The surface that this nanobody covered on its target, a DUF1659 domain-containing protein from Lactobacillales, had a largely hydrophobic helical face, a strand with backbone groups available for pairing, and a loop running between them. All effects on binding described here were estimated from computed structures, and none was tested by experiment.

Target sequence: MDEAKKLHAETSERKVKYDVALDDGKTKTYTLSKINVNLSYEDMDFLVRKIAKLQDVGEVTAIYEVQMNMIH

Starting nanobody: QLQLVESGGGLVQPGGSLRLSCEASGFTFDIYFMYWYRQAPGKQRELVAFIDSDGSIEYADSVKGRFTISRDNAKNTVYLQMNSLRPEDTAIYYCAKILIGLEDSEQYWGKGTPVTVSS

Computed backbone of the complex, before any changes:
Amino acid sequence: MDEAKKLHAETSERKVKYDVALDDGKTKTYTLSKINVNLSYEDMDFLVRKIAKLQDVGEVTAIYEVQMNMIH
Amino acid sequence: QLQLVESGGGLVQPGGSLRLSCEASGFTFDIYFMYWYRQAPGKQRELVAFIDSDGSIEYADSVKGRFTISRDNAKNTVYLQMNSLRPEDTAIYYCAKILIGLEDSEQYWGKGTPVTVSS
Repeated sequence: MDEAKKLHAETSERKVKYDVALDDGKTKTYTLSKINVNLSYEDMDFLVRKIAKLQDVGEVTAIYEVQMNMIH
Repeated sequence: QLQLVESGGGLVQPGGSLRLSCEASGFTFDIYFMYWYRQAPGKQRELVAFIDSDGSIEYADSVKGRFTISRDNAKNTVYLQMNSLRPEDTAIYYCAKILIGLEDSEQYWGKGTPVTVSS
């Protein structure tokens, strides 16, 4: 019987995606890449909405966190 | 490659002032905005101050009236003037820059500069 193995996860890539509503009822998705800071979700929500305003793209309807974790 | 280097941190008494600088090195060609955030031991990271490409500014409620963000685009530098410092402002301060492209954005951040406010 092998000794107990302990595996660890390290985040190797972090992105935020956000949906904006278009005038025709469709959704467009944008990506904020290279997130290496573990900001609170409230700070991410603020940043995404400011970015969308600067992009002049419309109302943000959803925000997603996407991570890749390396298990080793 | 784009790097951000924060400086100007240190030890200061309550009521004192510090001026932080964040200098970007490398090539920038997109519209960007910058913000400062901080993290104290055992606490969540929090947004401190934000400045967009049009010069619009926002502050966290906890620092309004005491901190001033500004930038010098010719020097590719953002500043945070911190006045009336309090012990609860003790943290590592980081700057971040977001480059806005046509469909995507990329965030870059520095290593941080420590600030200690203690009597």

Residues are numbered sequentially along each chain, without an antibody numbering scheme. In the starting model, the binder's F33 and Y35 in CDR1, F50, D52 and E58 in CDR2, and I98 and I100 in CDR3 lay over the helical face formed by target F46, L47, K50, I51 and L54. Further along CDR3, the backbone paired with the target strand at T31 and S33. From the binder's framework, L47 reached target D43 and F46, and W109 rested against the target loop.

The first candidate combined I100M and E106V in CDR3, and it seemed from the prediction to bind less strongly than the running best, then the starting design. I100 had rested on target L54, and E106 had formed a salt bridge with target K34. The variant could not be placed reliably on the target. Valine cannot keep a charge pair, and methionine is longer and more flexible than isoleucine, so either edit could have been responsible.

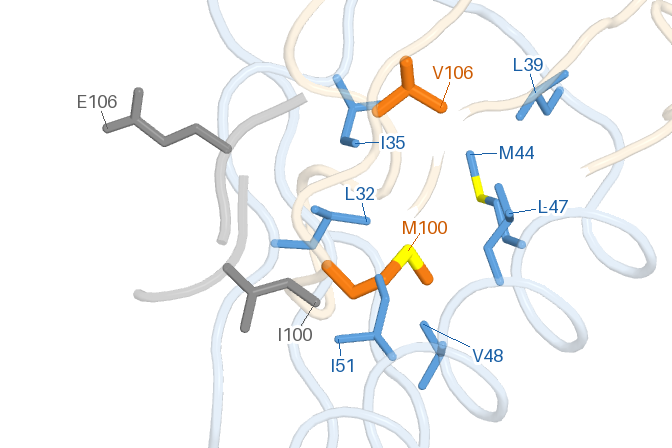
I100M and E106V are laid onto the earlier pose near target L32, I35, L47 and I51, with old side chains in gray, new ones in orange and target residues in blue. Each close-up shows one of several predicted models, with close polar atoms joined by dashes; only those that persist from model to model count as bonds in the text.

Predicted binding by the F33V and E106Q candidate trailed that of the running best. The ring of F33 had spanned target L47, I51 and L54, and no dependable pose emerged after the edits. Valine may have been too short to cover that patch, while glutamine kept the shape of E106 but gave up its charge opposite target K34. The two effects could not be separated.

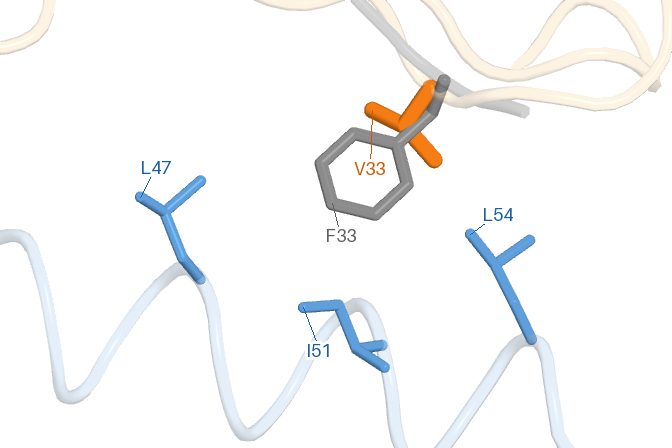
F33V is overlaid on the earlier pose beside target L47, I51 and L54.

For D52I in CDR2 with I100E in CDR3, the computed call was worse. Both original residues had touched target L54, and the variant's position was uncertain. A carboxylate at position 100 would plausibly be costly to bury against leucine, although the loss of a small polar residue at 52 might also have mattered.

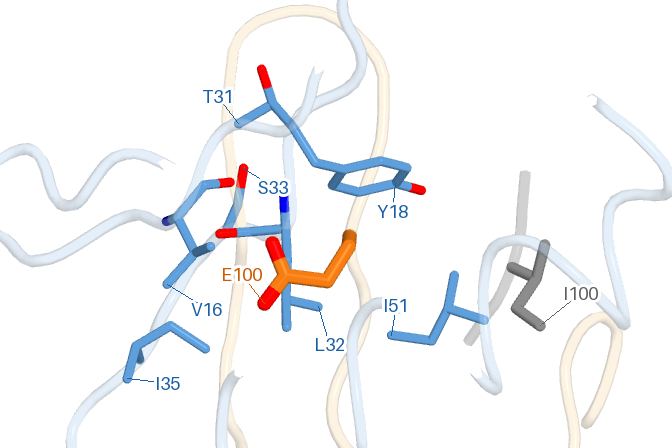
I100E is shown on the earlier pose with target residues including L32, I35 and I51.

With S105I in CDR3, the prediction was that the binder might well bind less avidly. S105 had made backbone hydrogen bonds with target T31 and S33, whereas the variant had no convincing docked arrangement. Isoleucine has the same backbone groups, so its branched bulk may have kept the two chains from approaching closely enough to pair.

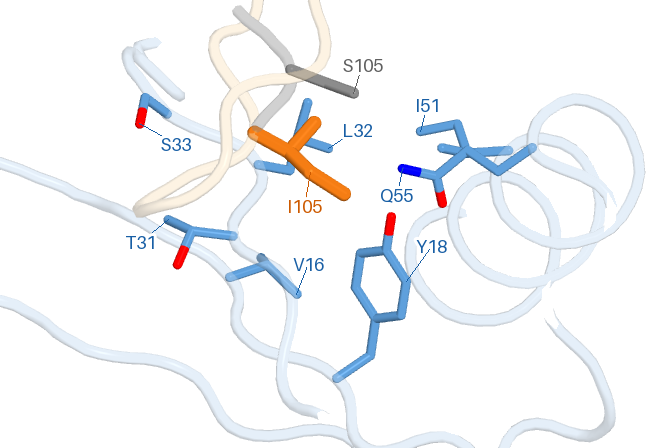
S105I is superimposed on the earlier pose near target T31, L32, S33 and I51.

The E106T candidate appeared in the modelling to bind less strongly than the running best. It removed the acid that had paired with target K34, and the complex was left poorly defined. Because this edit stood alone, it gave more direct grounds for inferring that the salt bridge was useful.

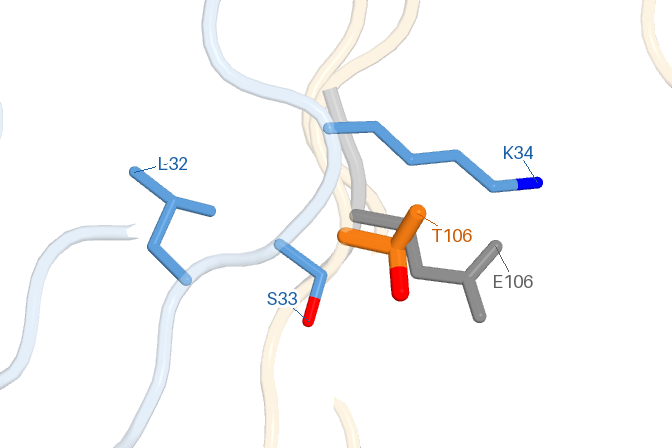
E106T is shown beside target L32, S33 and K34.

Computed binding by the E106L and Q107W candidate fell short of the running best. These CDR3 neighbours had supplied the salt bridge to target K34 and backbone pairing with target S33, respectively, and their replacements yielded no trustworthy pose. The result fitted a need for negative charge at 106, leaving the effect of the large tryptophan unresolved.

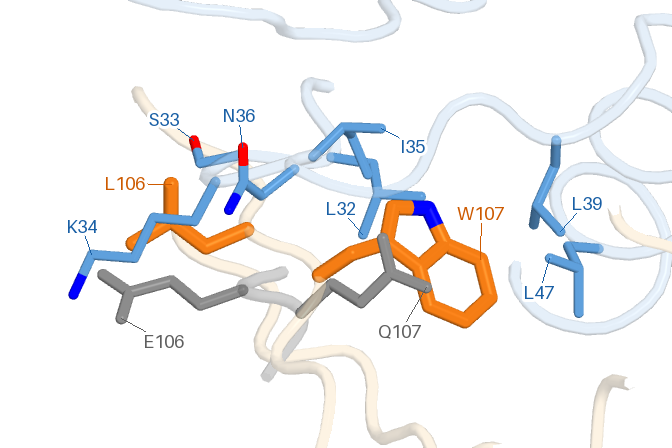
Q107W and E106L are laid onto the earlier pose near target S33, K34, I35 and L39.

For E103W in CDR3, the predicted call was worse. E103 had only grazed target K28, Y30, T31 and Q55, and the tryptophan variant could not be positioned with confidence. Such faint contacts explained little, though attraction between the glutamate and target K28 may have been lost.

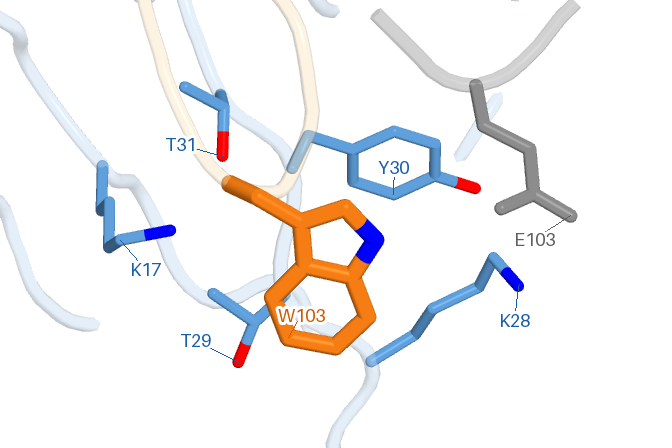
E103W is overlaid on the earlier pose near target K28, Y30 and T31.

With Q107L, the modelling suggested that the binder might well bind more avidly. Leucine kept the backbone hydrogen bonding to target S33 that glutamine had made. Elsewhere, the binder's framework gained contacts: Q44 settled against target N38 and S40, and R45 paired its backbone with that of target N38. A nonpolar side chain probably suited the neighbourhood of target I35 and L39 better than an amide did. Q107L was carried forward in the new running best.

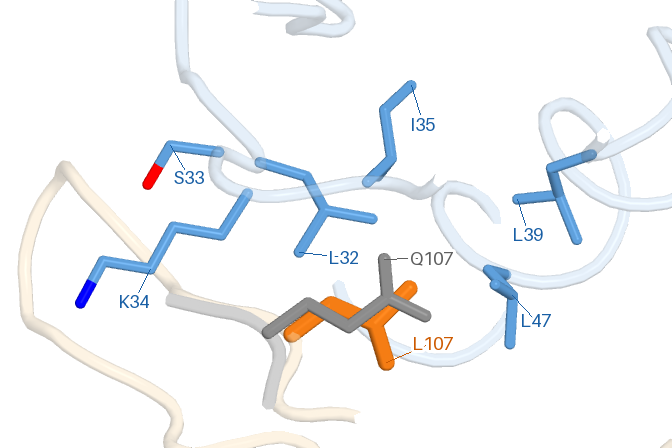
Q107L is shown among target S33, I35, L39 and L47.

The D104I candidate, edited in CDR3, seemed by prediction to bind far less strongly than the running best. D104 had hydrogen-bonded to target T31, and the variant lacked a reliable pose. An isoleucine side chain cannot make that bond, and its nonpolar bulk may have been a poor match for this part of the strand.

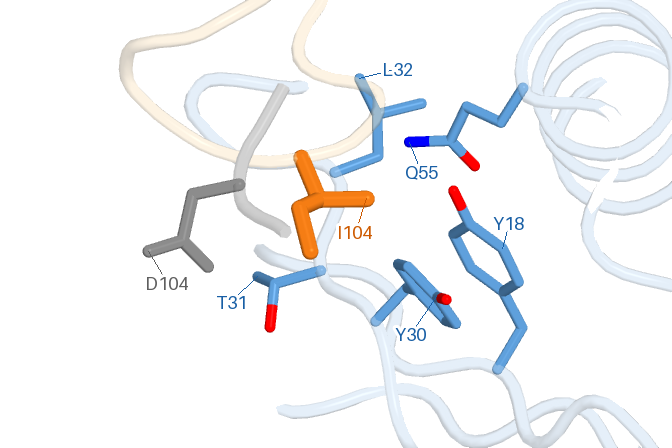
D104I is placed on the earlier pose near target Y30, T31 and L32.

Modelled binding by the E58T candidate trailed far behind that of the running best. In that design, E58 of CDR2 formed a salt bridge with K50 on the target helix, while the variant gave no clear binding mode. Threonine is neutral and shorter, so it presumably lacked both the charge and the reach to engage the lysine.

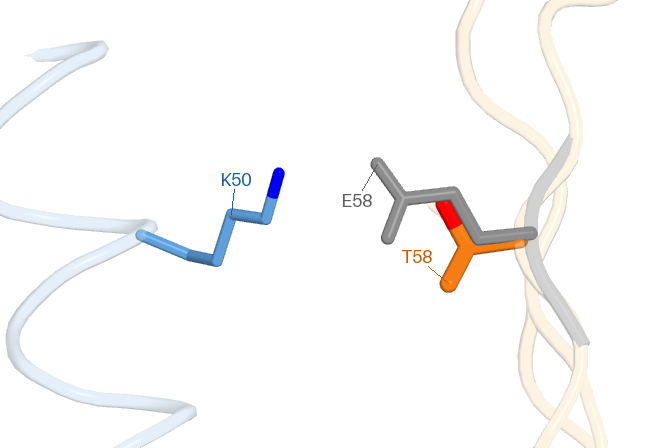
E58T is laid onto the earlier pose opposite target K50.

For E103L with D104Q, the computed call was far worse. In the running best, E103 lay against target K28, formed a salt bridge with it and paired with the backbone of target T31, to which D104 also hydrogen-bonded. No secure placement was found for the variant. Losing the charge pair was a plausible cause, but both acids were removed together and neither edit could be blamed alone.

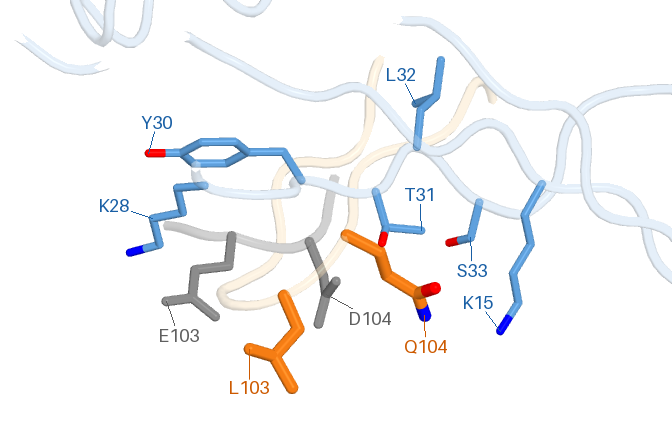
E103L and D104Q are superimposed on the earlier pose near target K28, Y30 and T31.

With I100V, the binder was expected to hold the target more avidly. Isoleucine had contacted target I51 and L54; valine, one carbon smaller, kept both and added Q55. The binder's F33 and S105 also gained contact with target I51 relative to the running best. Trimming the side chain while keeping it hydrophobic may have let the surrounding loops sit closer to the helix. I100V joined Q107L in the running best.

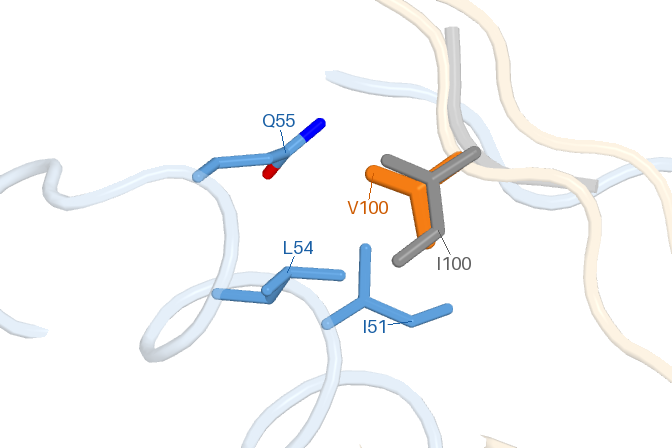
I100V is shown against target I51, L54 and Q55.

The I31K candidate, edited in CDR1, appeared in the prediction to bind more strongly than the running best. I31 had made no consistent contact, whereas lysine hydrogen-bonded to the backbone of target L54, probably helped by its long reach and terminal amino group. The binder's Y108 also came to rest on target K34. The binder lost the backbone bond from R45 to target N38 and a salt bridge from D52 to target K50, so those contacts were apparently dispensable here. I31K was carried forward.

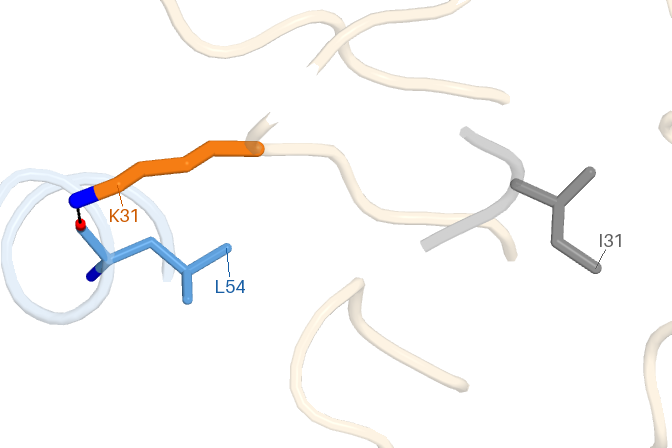
I31K is shown beside target L54, with the old binder laid onto the new pose.

Predicted binding by the F33I and D104T candidate surpassed that of the running best. Isoleucine at 33 touched target K50, I51 and L54 just as phenylalanine had, suggesting that this patch did not require an aromatic ring. D104 had only brushed target T31 in the running best, while threonine packed against it and still offered a polar group. The binder's D54 also gained contact with target L54. Neither edit could be credited separately, and both were kept.

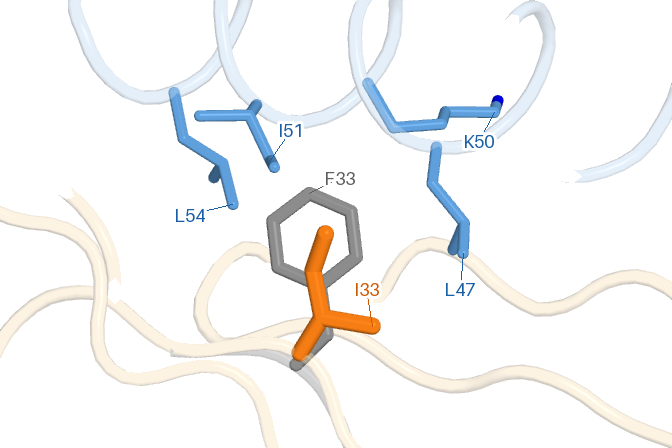
F33I is shown against target L47, K50, I51 and L54.

For L102R in CDR3, the computed call was no difference. Leucine and arginine alike only skimmed target Y30 and Q55. The side chain probably faced mostly into solvent, where a new charge would matter little, and the running best kept L102.

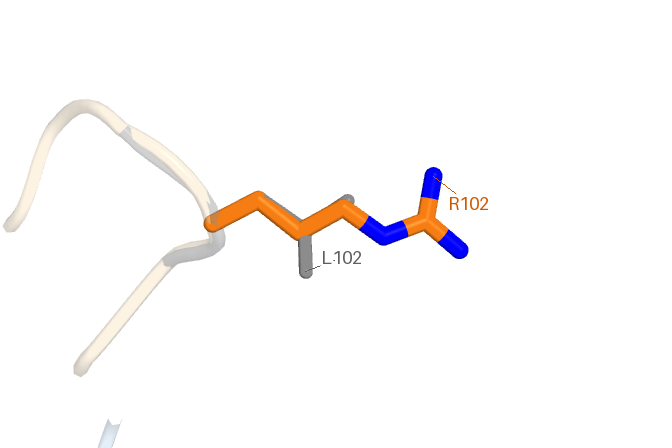
L102R is shown with no target residue close enough to be drawn.

With L102G, the prediction was that the binder might well bind much as before. Glycine retained the same marginal contact with target Y30 and Q55. That the entire side chain could go supported the inference that it contributed little, despite lying within an otherwise sensitive loop. The edit was not carried forward.

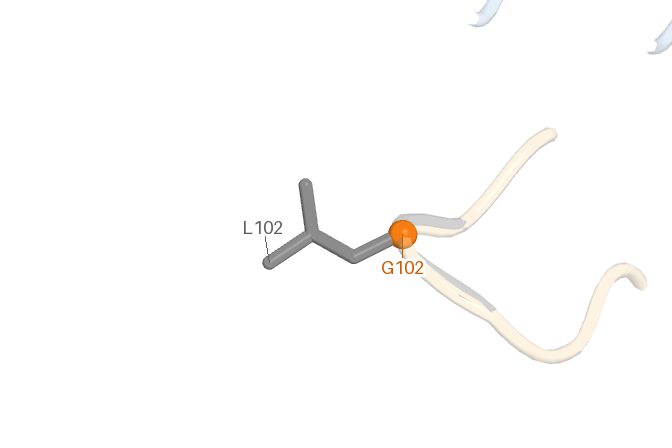
L102G is shown with no target residue within drawing range.

The T104I candidate seemed from the modelling to bind far less strongly than the running best. Threonine had sat against target T31, but isoleucine made only glancing contact with T31 and S33. Both side chains branch at the same carbon, so the difference probably lay in threonine's hydroxyl or its smaller size. This agreed with the earlier D104I result, and T104 stayed.

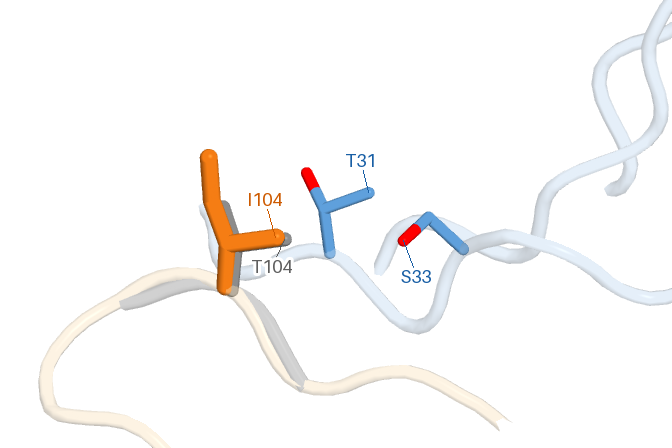
T104I is shown beside target T31 and S33.

The best design overall carried I31K, F33I, I100V, D104T and Q107L. It ranked far above the starting design in predicted binding, and its interface was modelled with confidence.

Its sequence was: QLQLVESGGGLVQPGGSLRLSCEASGFTFDKYIMYWYRQAPGKQRELVAFIDSDGSIEYADSVKGRFTISRDNAKNTVYLQMNSLRPEDTAIYYCAKILVGLETSELYWGKGTPVTVSS

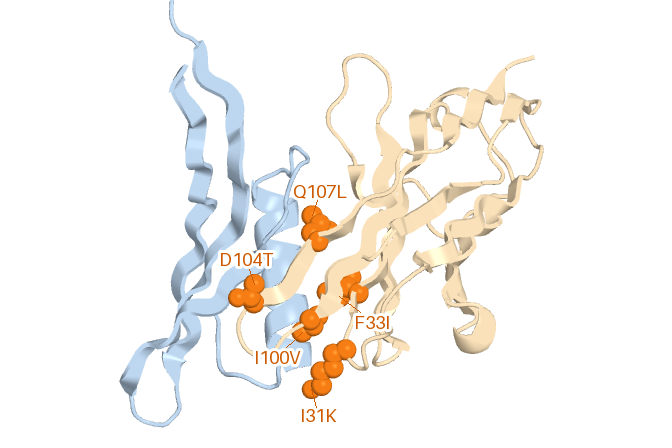
The whole final complex is shown with the target in pale blue, the binder in pale orange and the side chains that differ from the start as orange spheres.

Against the target's helical face, the predictions favored hydrophobic side chains of moderate size at binder positions 33 and 100, covering target I51 and L54. Valine was preferred to isoleucine at 100, and either isoleucine or phenylalanine could occupy 33. The binder's Y35, L47, F50 and I98 completed that cover, and its R45 and W109 met the target loop, though none of these was varied. At the rim, lysine was favored over isoleucine at 31, although its hydrogen bond was not among the final model's contacts.

Along the target strand, the favored arrangement was backbone pairing from binder positions 103, 105 and 107 to target T31 and S33. It went with small polar side chains at 104 and 105 and with leucine at 107, which lay against target I35 in the final model. Around these contacts, the binder's E58, E103 and E106 were paired with target K50, K28 and K34, respectively, while position 102 tolerated very different side chains.

The predictions argued against replacing any of those glutamates with a neutral residue and against isoleucine at 104 or 105. More tentatively, since they were tried only alongside other edits, valine at 33, isoleucine at 52, methionine or glutamate at 100, glutamine at 104 and tryptophan at 107 were also choices to avoid.